# Minibinder variants against a PepSY-like beta-lactamase inhibitor

The target is a PepSY-like beta-lactamase inhibitor from Bacteroidota.

Target sequence: MKLRIKLIISSLFLFIGVSNLSQAQRINANNLEQPSDATARELITVNGSDNNRTENTAVKALFSTLFPNATSPQWSQNASNSFVSFLNNGRRASACFSAKGKLNYAITTCELDQLPKELRKMINKRYKTYSLFNATQIMAYGETAWQAILENETGFITLKYTPDGIEEIQQVKK

Starting binder sequence: LDEEMASEPILLPLGDKHVAFFHFEPGKVFINALDIKTLKNQEYWMDVDDELARKIYDAIKELQKQ

In silico complex, binder last:
Amino acid sequence: MKLRIKLIISSLFLFIGVSNLSQAQRINANNLEQPSDATARELITVNGSDNNRTENTAVKALFSTLFPNATSPQWSQNASNSFVSFLNNGRRASACFSAKGKLNYAITTCELDQLPKELRKMINKRYKTYSLFNATQIMAYGETAWQAILENETGFITLKYTPDGIEEIQQVKK
Amino acid sequence: LDEEMASEPILLPLGDKHVAFFHFEPGKVFINALDIKTLKNQEYWMDVDDELARKIYDAIKELQKQ
């Protein structure tokens, strides 16, 4: 699956006609194994080939129950899943539902005061020169995690918080 | 770079097992590909000018509509 993710990202950039790519990190779109045009169309089509709405009433009912304040939903689906991109209380969110009307995952953006206390304390203690650029809550298959992107004048740092603790997963210089 | 583009990540489902987060800032786009089941990330990033950043952002918005 990891090689497929690199191919999907490369295919997305080929699809949108990116002609001026440059490499500043370990993954460079010009140096990735480039999929064929047929492969690129298939990958993109699977992710974006369906109509603009789901017809599954169980999915729509669960969505309305889980996100009663959602606005601007944009639905898509494949044979097995329904996907929705929406605003949850004005902030970007995404969810995936099975064809049977169960939640596979939900990802919501959140503000600093919505982060777990342990994560806020770590940011304030160990990342004093940074401010919160963005944060997300990730609910997937019975697990919950949080991702925080911190920014200062030198770059970005990504933190992930799970029950196993806080992990710094990325640092990028400006 | 539009403030709307830079204010928070834009999300693109990559099937039912991955979601890509696109984080725009002046001169760069950062891509976190999240494996939903394992909660592990893969990070990708590239330099962009404003025109390219807009093209990428608009393409993601269109793919969200499918």

All structures and binding outcomes here are predicted, not measured.

## E8->W

Problem: Does the binder substitution E8->W improve on the starting design's binding, or is it a liability?

Solution: Neither; it is predicted to be neutral. This loop position loses its salt bridge to target R91 but packs against R91, T109, C110 and E111, perhaps an even trade. The start remains the best design so far.

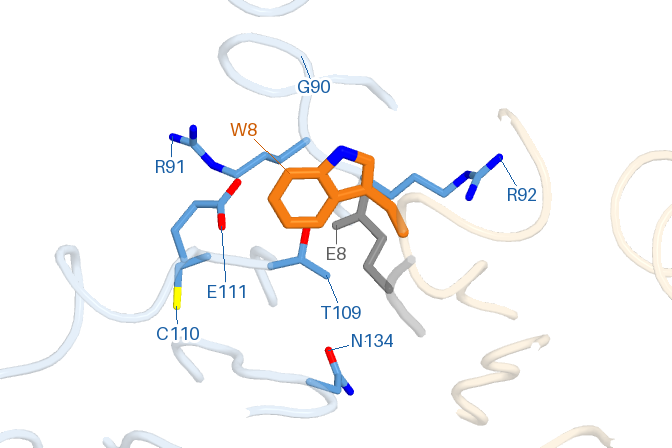
E8->W near target R91, R92 and T109, with the old side chain gray, the new one orange and target residues blue. Throughout, dashed lines are the polar contacts of just the one model drawn; the discussion ignores those that don't recur across predictions.

## E8->N and W45->Y

Problem: Would the variant with E8->N and W45->Y bind less well than the best design so far?

Solution: No, about as well in the prediction. Binder N8 still touches target R92 but loses the R91 salt bridge. Binder W45 rests against target A24 and V172, whereas tyrosine only grazes R26. Neither substitution is kept.

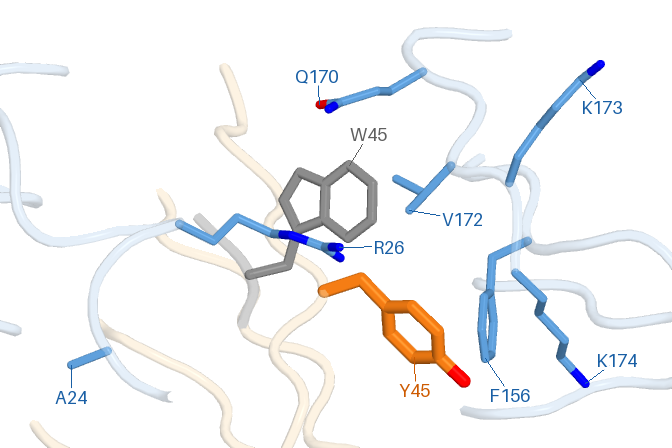
W45->Y near target A24, R26 and V172.

## L12->K

Problem: Does L12->K improve binding to the target?

Solution: No, it makes predicted binding worse. This first-strand leucine only brushes the target's own L12, and the variant cannot be placed reliably, so contacts do not explain the loss. Leucine stays.

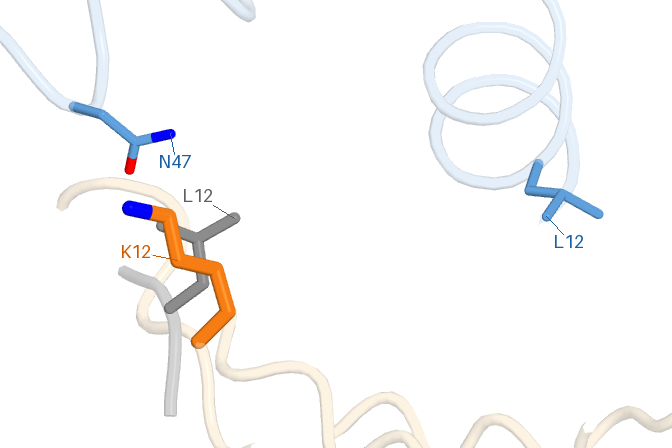
L12->K near target L12 and N47.

## L11->P

Problem: Is binding enhanced by L11->P?

Solution: Yes, predicted binding is greatly enhanced. In the first strand, proline retains leucine's contact with target I107 and adds R92. The binder shifts, bringing its P13, G15 and H18 against target S94, Y105 and I16, respectively. Proline's compact, rigid ring may favor this seating. It is carried forward.

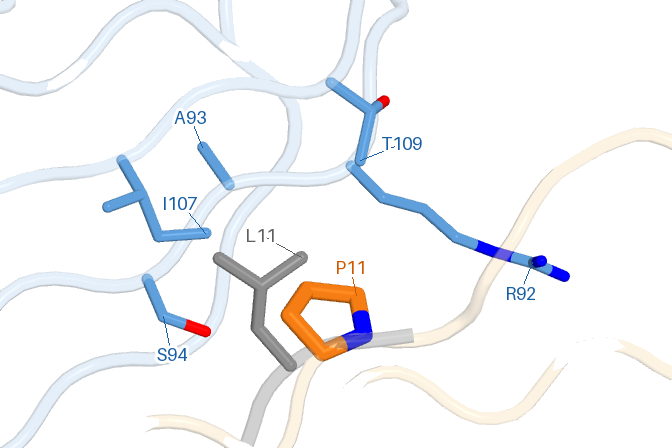
L11->P near target R92, S94 and I107.

## E43->F

Problem: Give a verdict on E43->F: tighter, looser, or same binding?

Solution: Tighter, as modelled. This fourth-strand position keeps its contacts with target A24, Q25 and V172, and the ring also reaches F133, I149 and F156. That hydrophobic patch probably suits phenylalanine better than a charged glutamate. F43 joins P11 in the best design so far.

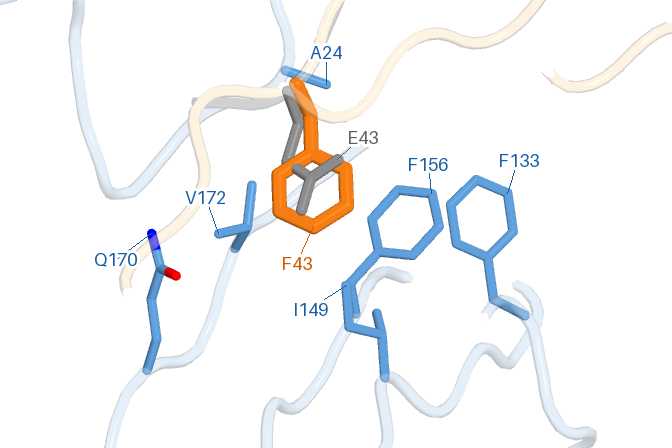
E43->F near target F133, I149 and F156.

## W45->Y

Problem: Does W45->Y alone improve binding, or is it a liability?

Solution: It is a large predicted liability. Binder W45, in the fourth strand, now makes backbone hydrogen bonds with target Q25 and I27. With tyrosine, both disappear and the binder shifts. Their absence from the starting design may explain why tyrosine is tolerated there, alongside E8->N. Tryptophan stays.

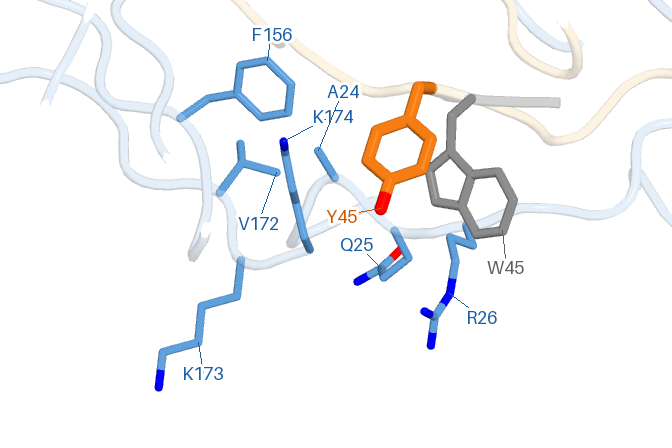
W45->Y near target A24, Q25 and R26.

## H18->I and F22->V

Problem: Would the variant with H18->I and F22->V bind less well than the best design so far?

Solution: Yes, it is expected to bind less well. In the binder's second strand, H18 lies against target I16 and F22 against target L12, while their replacements merely skim the target. Lost packing on that helix is a plausible cause, though neither substitution is isolated. Both are dropped.

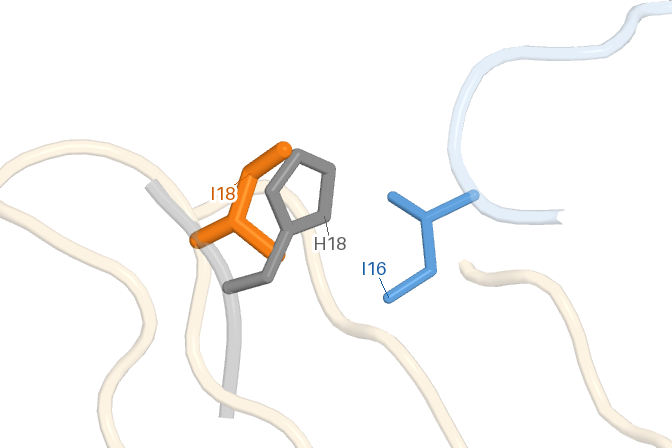
H18->I near target I16.

## P11->H and K55->F

Problem: Do P11->H and K55->F improve binding?

Solution: No, they make computed binding worse. Binder H11 gains a hydrogen bond to target S94, but position 55, in the second helix, loses target M1. Binder E8 also loses its salt bridge to target R91 and backbone bond to R92. Either substitution could be responsible, and neither is kept.

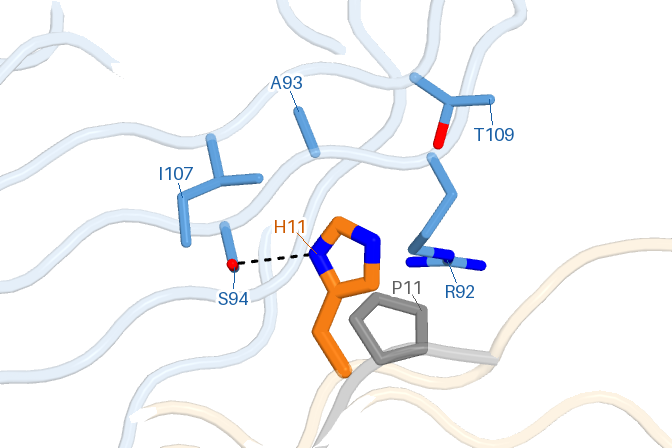
P11->H near target R92, S94 and I107.

## F43->M

Problem: Is binding enhanced by F43->M?

Solution: No, predicted binding is essentially unaltered. Methionine loses target I149 but still covers A24, F133, F156 and V172, suggesting that this patch needs hydrophobic bulk more than an aromatic ring. Phenylalanine stays.

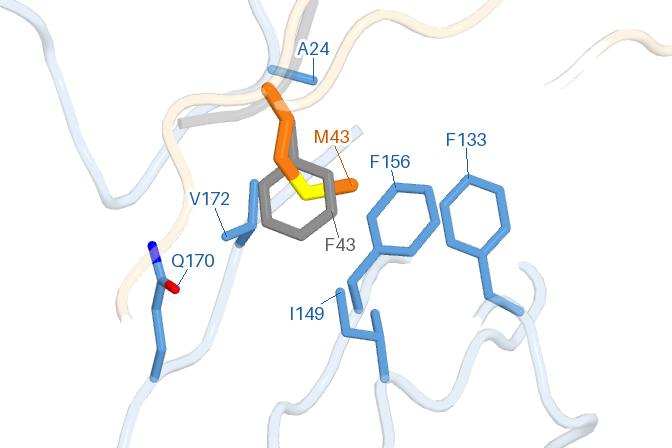
F43->M near target F133, F156 and V172.

## D16->K

Problem: Give a verdict on D16->K: tighter, looser, or same binding?

Solution: About the same, by prediction. This loop aspartate makes only glancing contacts, and lysine settles against target N104. Charge seems to matter little here, and aspartate is retained.

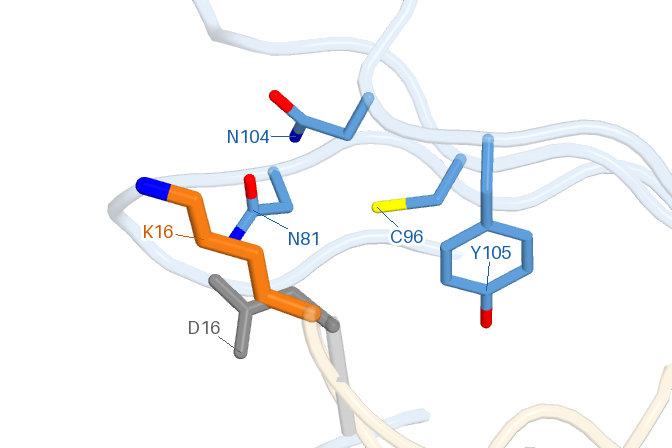
D16->K near target N81, N104 and Y105.

## L63->M

Problem: Does L63->M improve binding, or is it a liability?

Solution: Neither; it is neutral as modelled. From the binder's second helix, both side chains touch target I9 and I44, consistent with their similar size and hydrophobicity. Leucine stays.

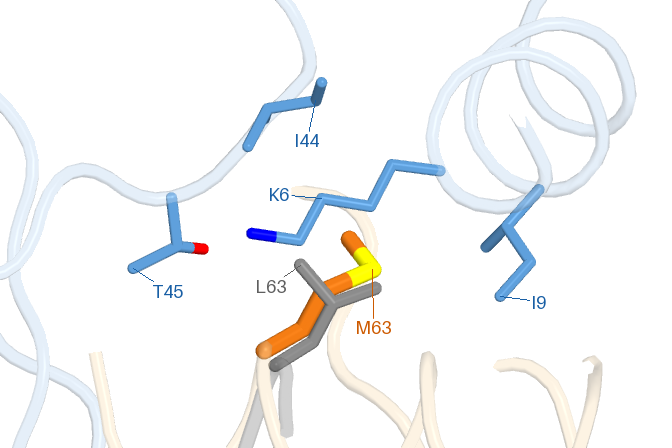
L63->M near target I9 and I44.

## F30->R and A33->I

Problem: Would the variant with F30->R and A33->I bind less well than the best design so far?

Solution: No, it is predicted to bind better. In the third strand, binder R30 keeps target F133, loses F156 and forms a salt bridge with E151, despite the nearby positive K174. Binder I33 reaches target L12 and I16, where alanine has no lasting contact. Charge pairing, added packing or both may help. The pair is carried forward.

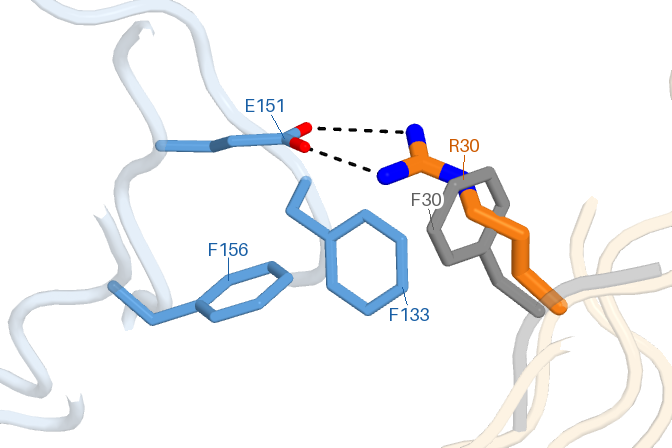
F30->R near target F133, E151 and F156.

## K65->H and Q66->M

Problem: Do K65->H and Q66->M improve binding?

Solution: No, they are roughly neutral in the prediction. Binder H65 hydrogen-bonds to target Q74, while the terminal residue exchanges target V46 and G48 for S49 and N51. This end of the binder appears adaptable. Neither is kept.

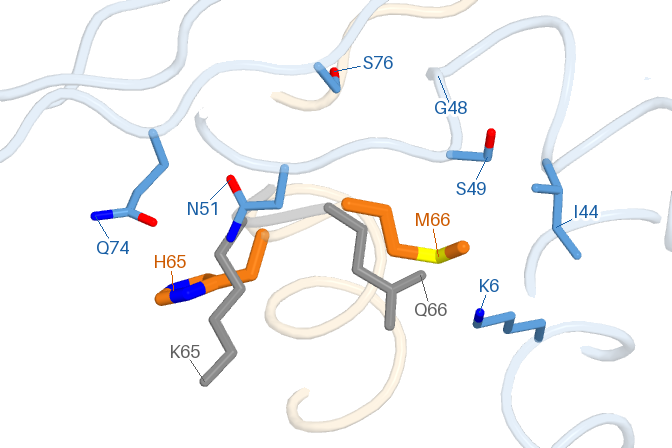
K65->H and Q66->M near target G48, S49, N51 and Q74.

## F43->L and Y44->P

Problem: Is binding enhanced by F43->L with Y44->P?

Solution: No, predicted binding is greatly diminished. The binder shifts, and its position 43 keeps only target F156, losing backbone bonds to Q23 and Q25. Position 44 loses target F15, Q25 and I27. Proline lacks a backbone NH and may disrupt strand pairing, but its effect cannot be separated from leucine's. Both are dropped.

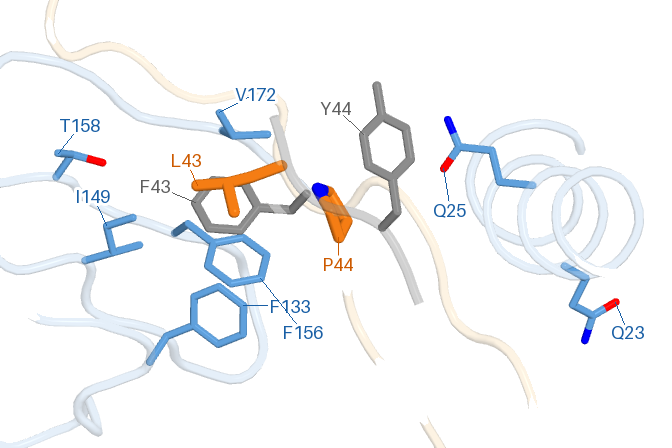
F43->L and Y44->P near target Q23, Q25 and F156.

## V19->Y

Problem: Give a verdict on V19->Y: tighter, looser, or same binding?

Solution: About the same, as computed. This second-strand position keeps target Y105 and I107 and adds a hydrogen bond to S94. Binder E8 loses its salt bridge to target R91, possibly offsetting the gain. Valine stays.

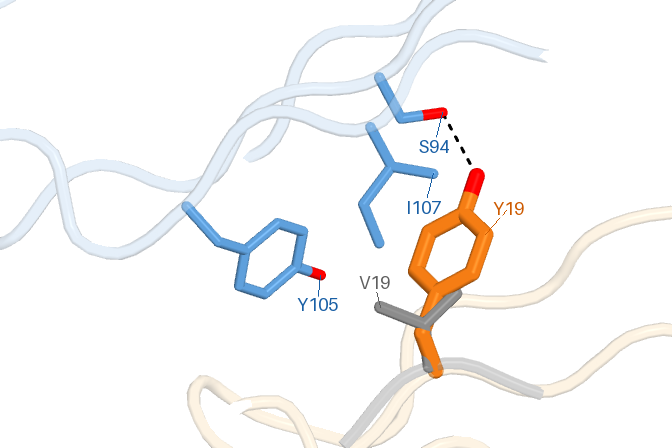
V19->Y near target S94, Y105 and I107.

## P13->F and N32->Q

Problem: Do P13->F and N32->Q improve binding, or are they a liability?

Solution: Neither; the pair is predicted to be neutral. Binder F13, in the first strand, adds target V46, N47, V84 and Y105, and third-strand Q32 adds target I149. Lost bonds to target R91 and R92 may cancel the extra packing. Neither is kept.

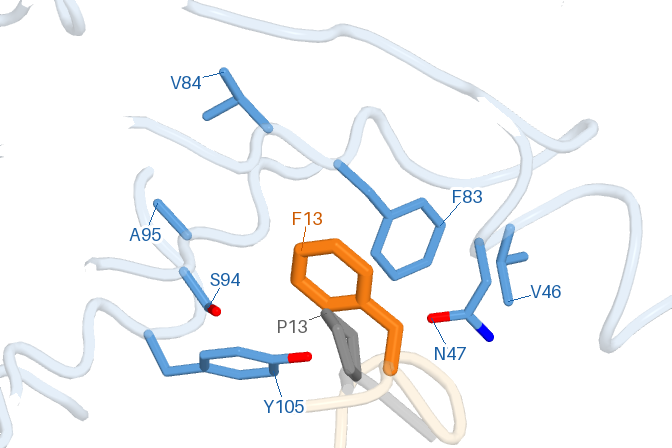
P13->F near target V46, F83, S94 and Y105.

## What this target wants from a binder

The overall best design carries L11->P, F30->R, A33->I and E43->F. It is predicted to bind far better than the start, with a confidently modelled interface.

Final binder sequence: LDEEMASEPIPLPLGDKHVAFFHFEPGKVRINILDIKTLKNQFYWMDVDDELARKIYDAIKELQKQ

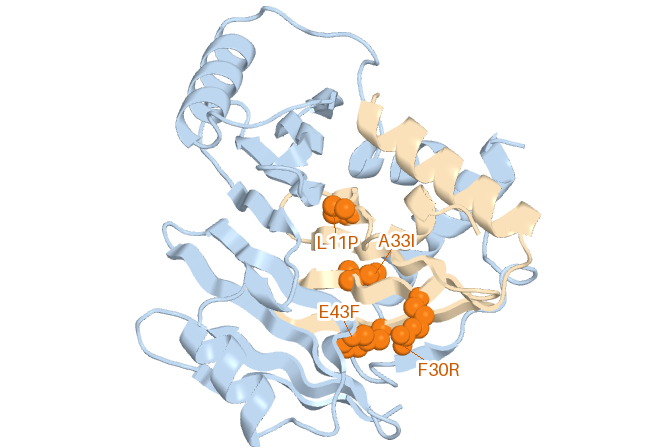
The whole final complex, with the target pale blue, the binder pale orange and side chains that differ from the start as orange spheres.

The predictions favor proline at binder position 11, against target R92 and I107, and a large hydrophobic residue at 43, either phenylalanine or methionine, against target F133, F156 and V172. They also favor a fourth strand that keeps Y44 and W45 and pairs with the backbone of target Q23, Q25 and I27.

Binder H18, F22 and I33 cover L12 and I16 on the target helix. Isoleucine at 33 is favored together with arginine at 30, which pairs with target E151, though their separate contributions are unknown.

The predictions disfavor L12->K, W45->Y once that residue is paired with the target strand, and the combinations H18->I with F22->V, P11->H with K55->F, and F43->L with Y44->P. The substitutions tried at binder positions 8, 13, 16, 19, 32, 63, 65 and 66 make little predicted difference: added contacts need not help, particularly when polar bonds to target R91 and R92 are lost in exchange.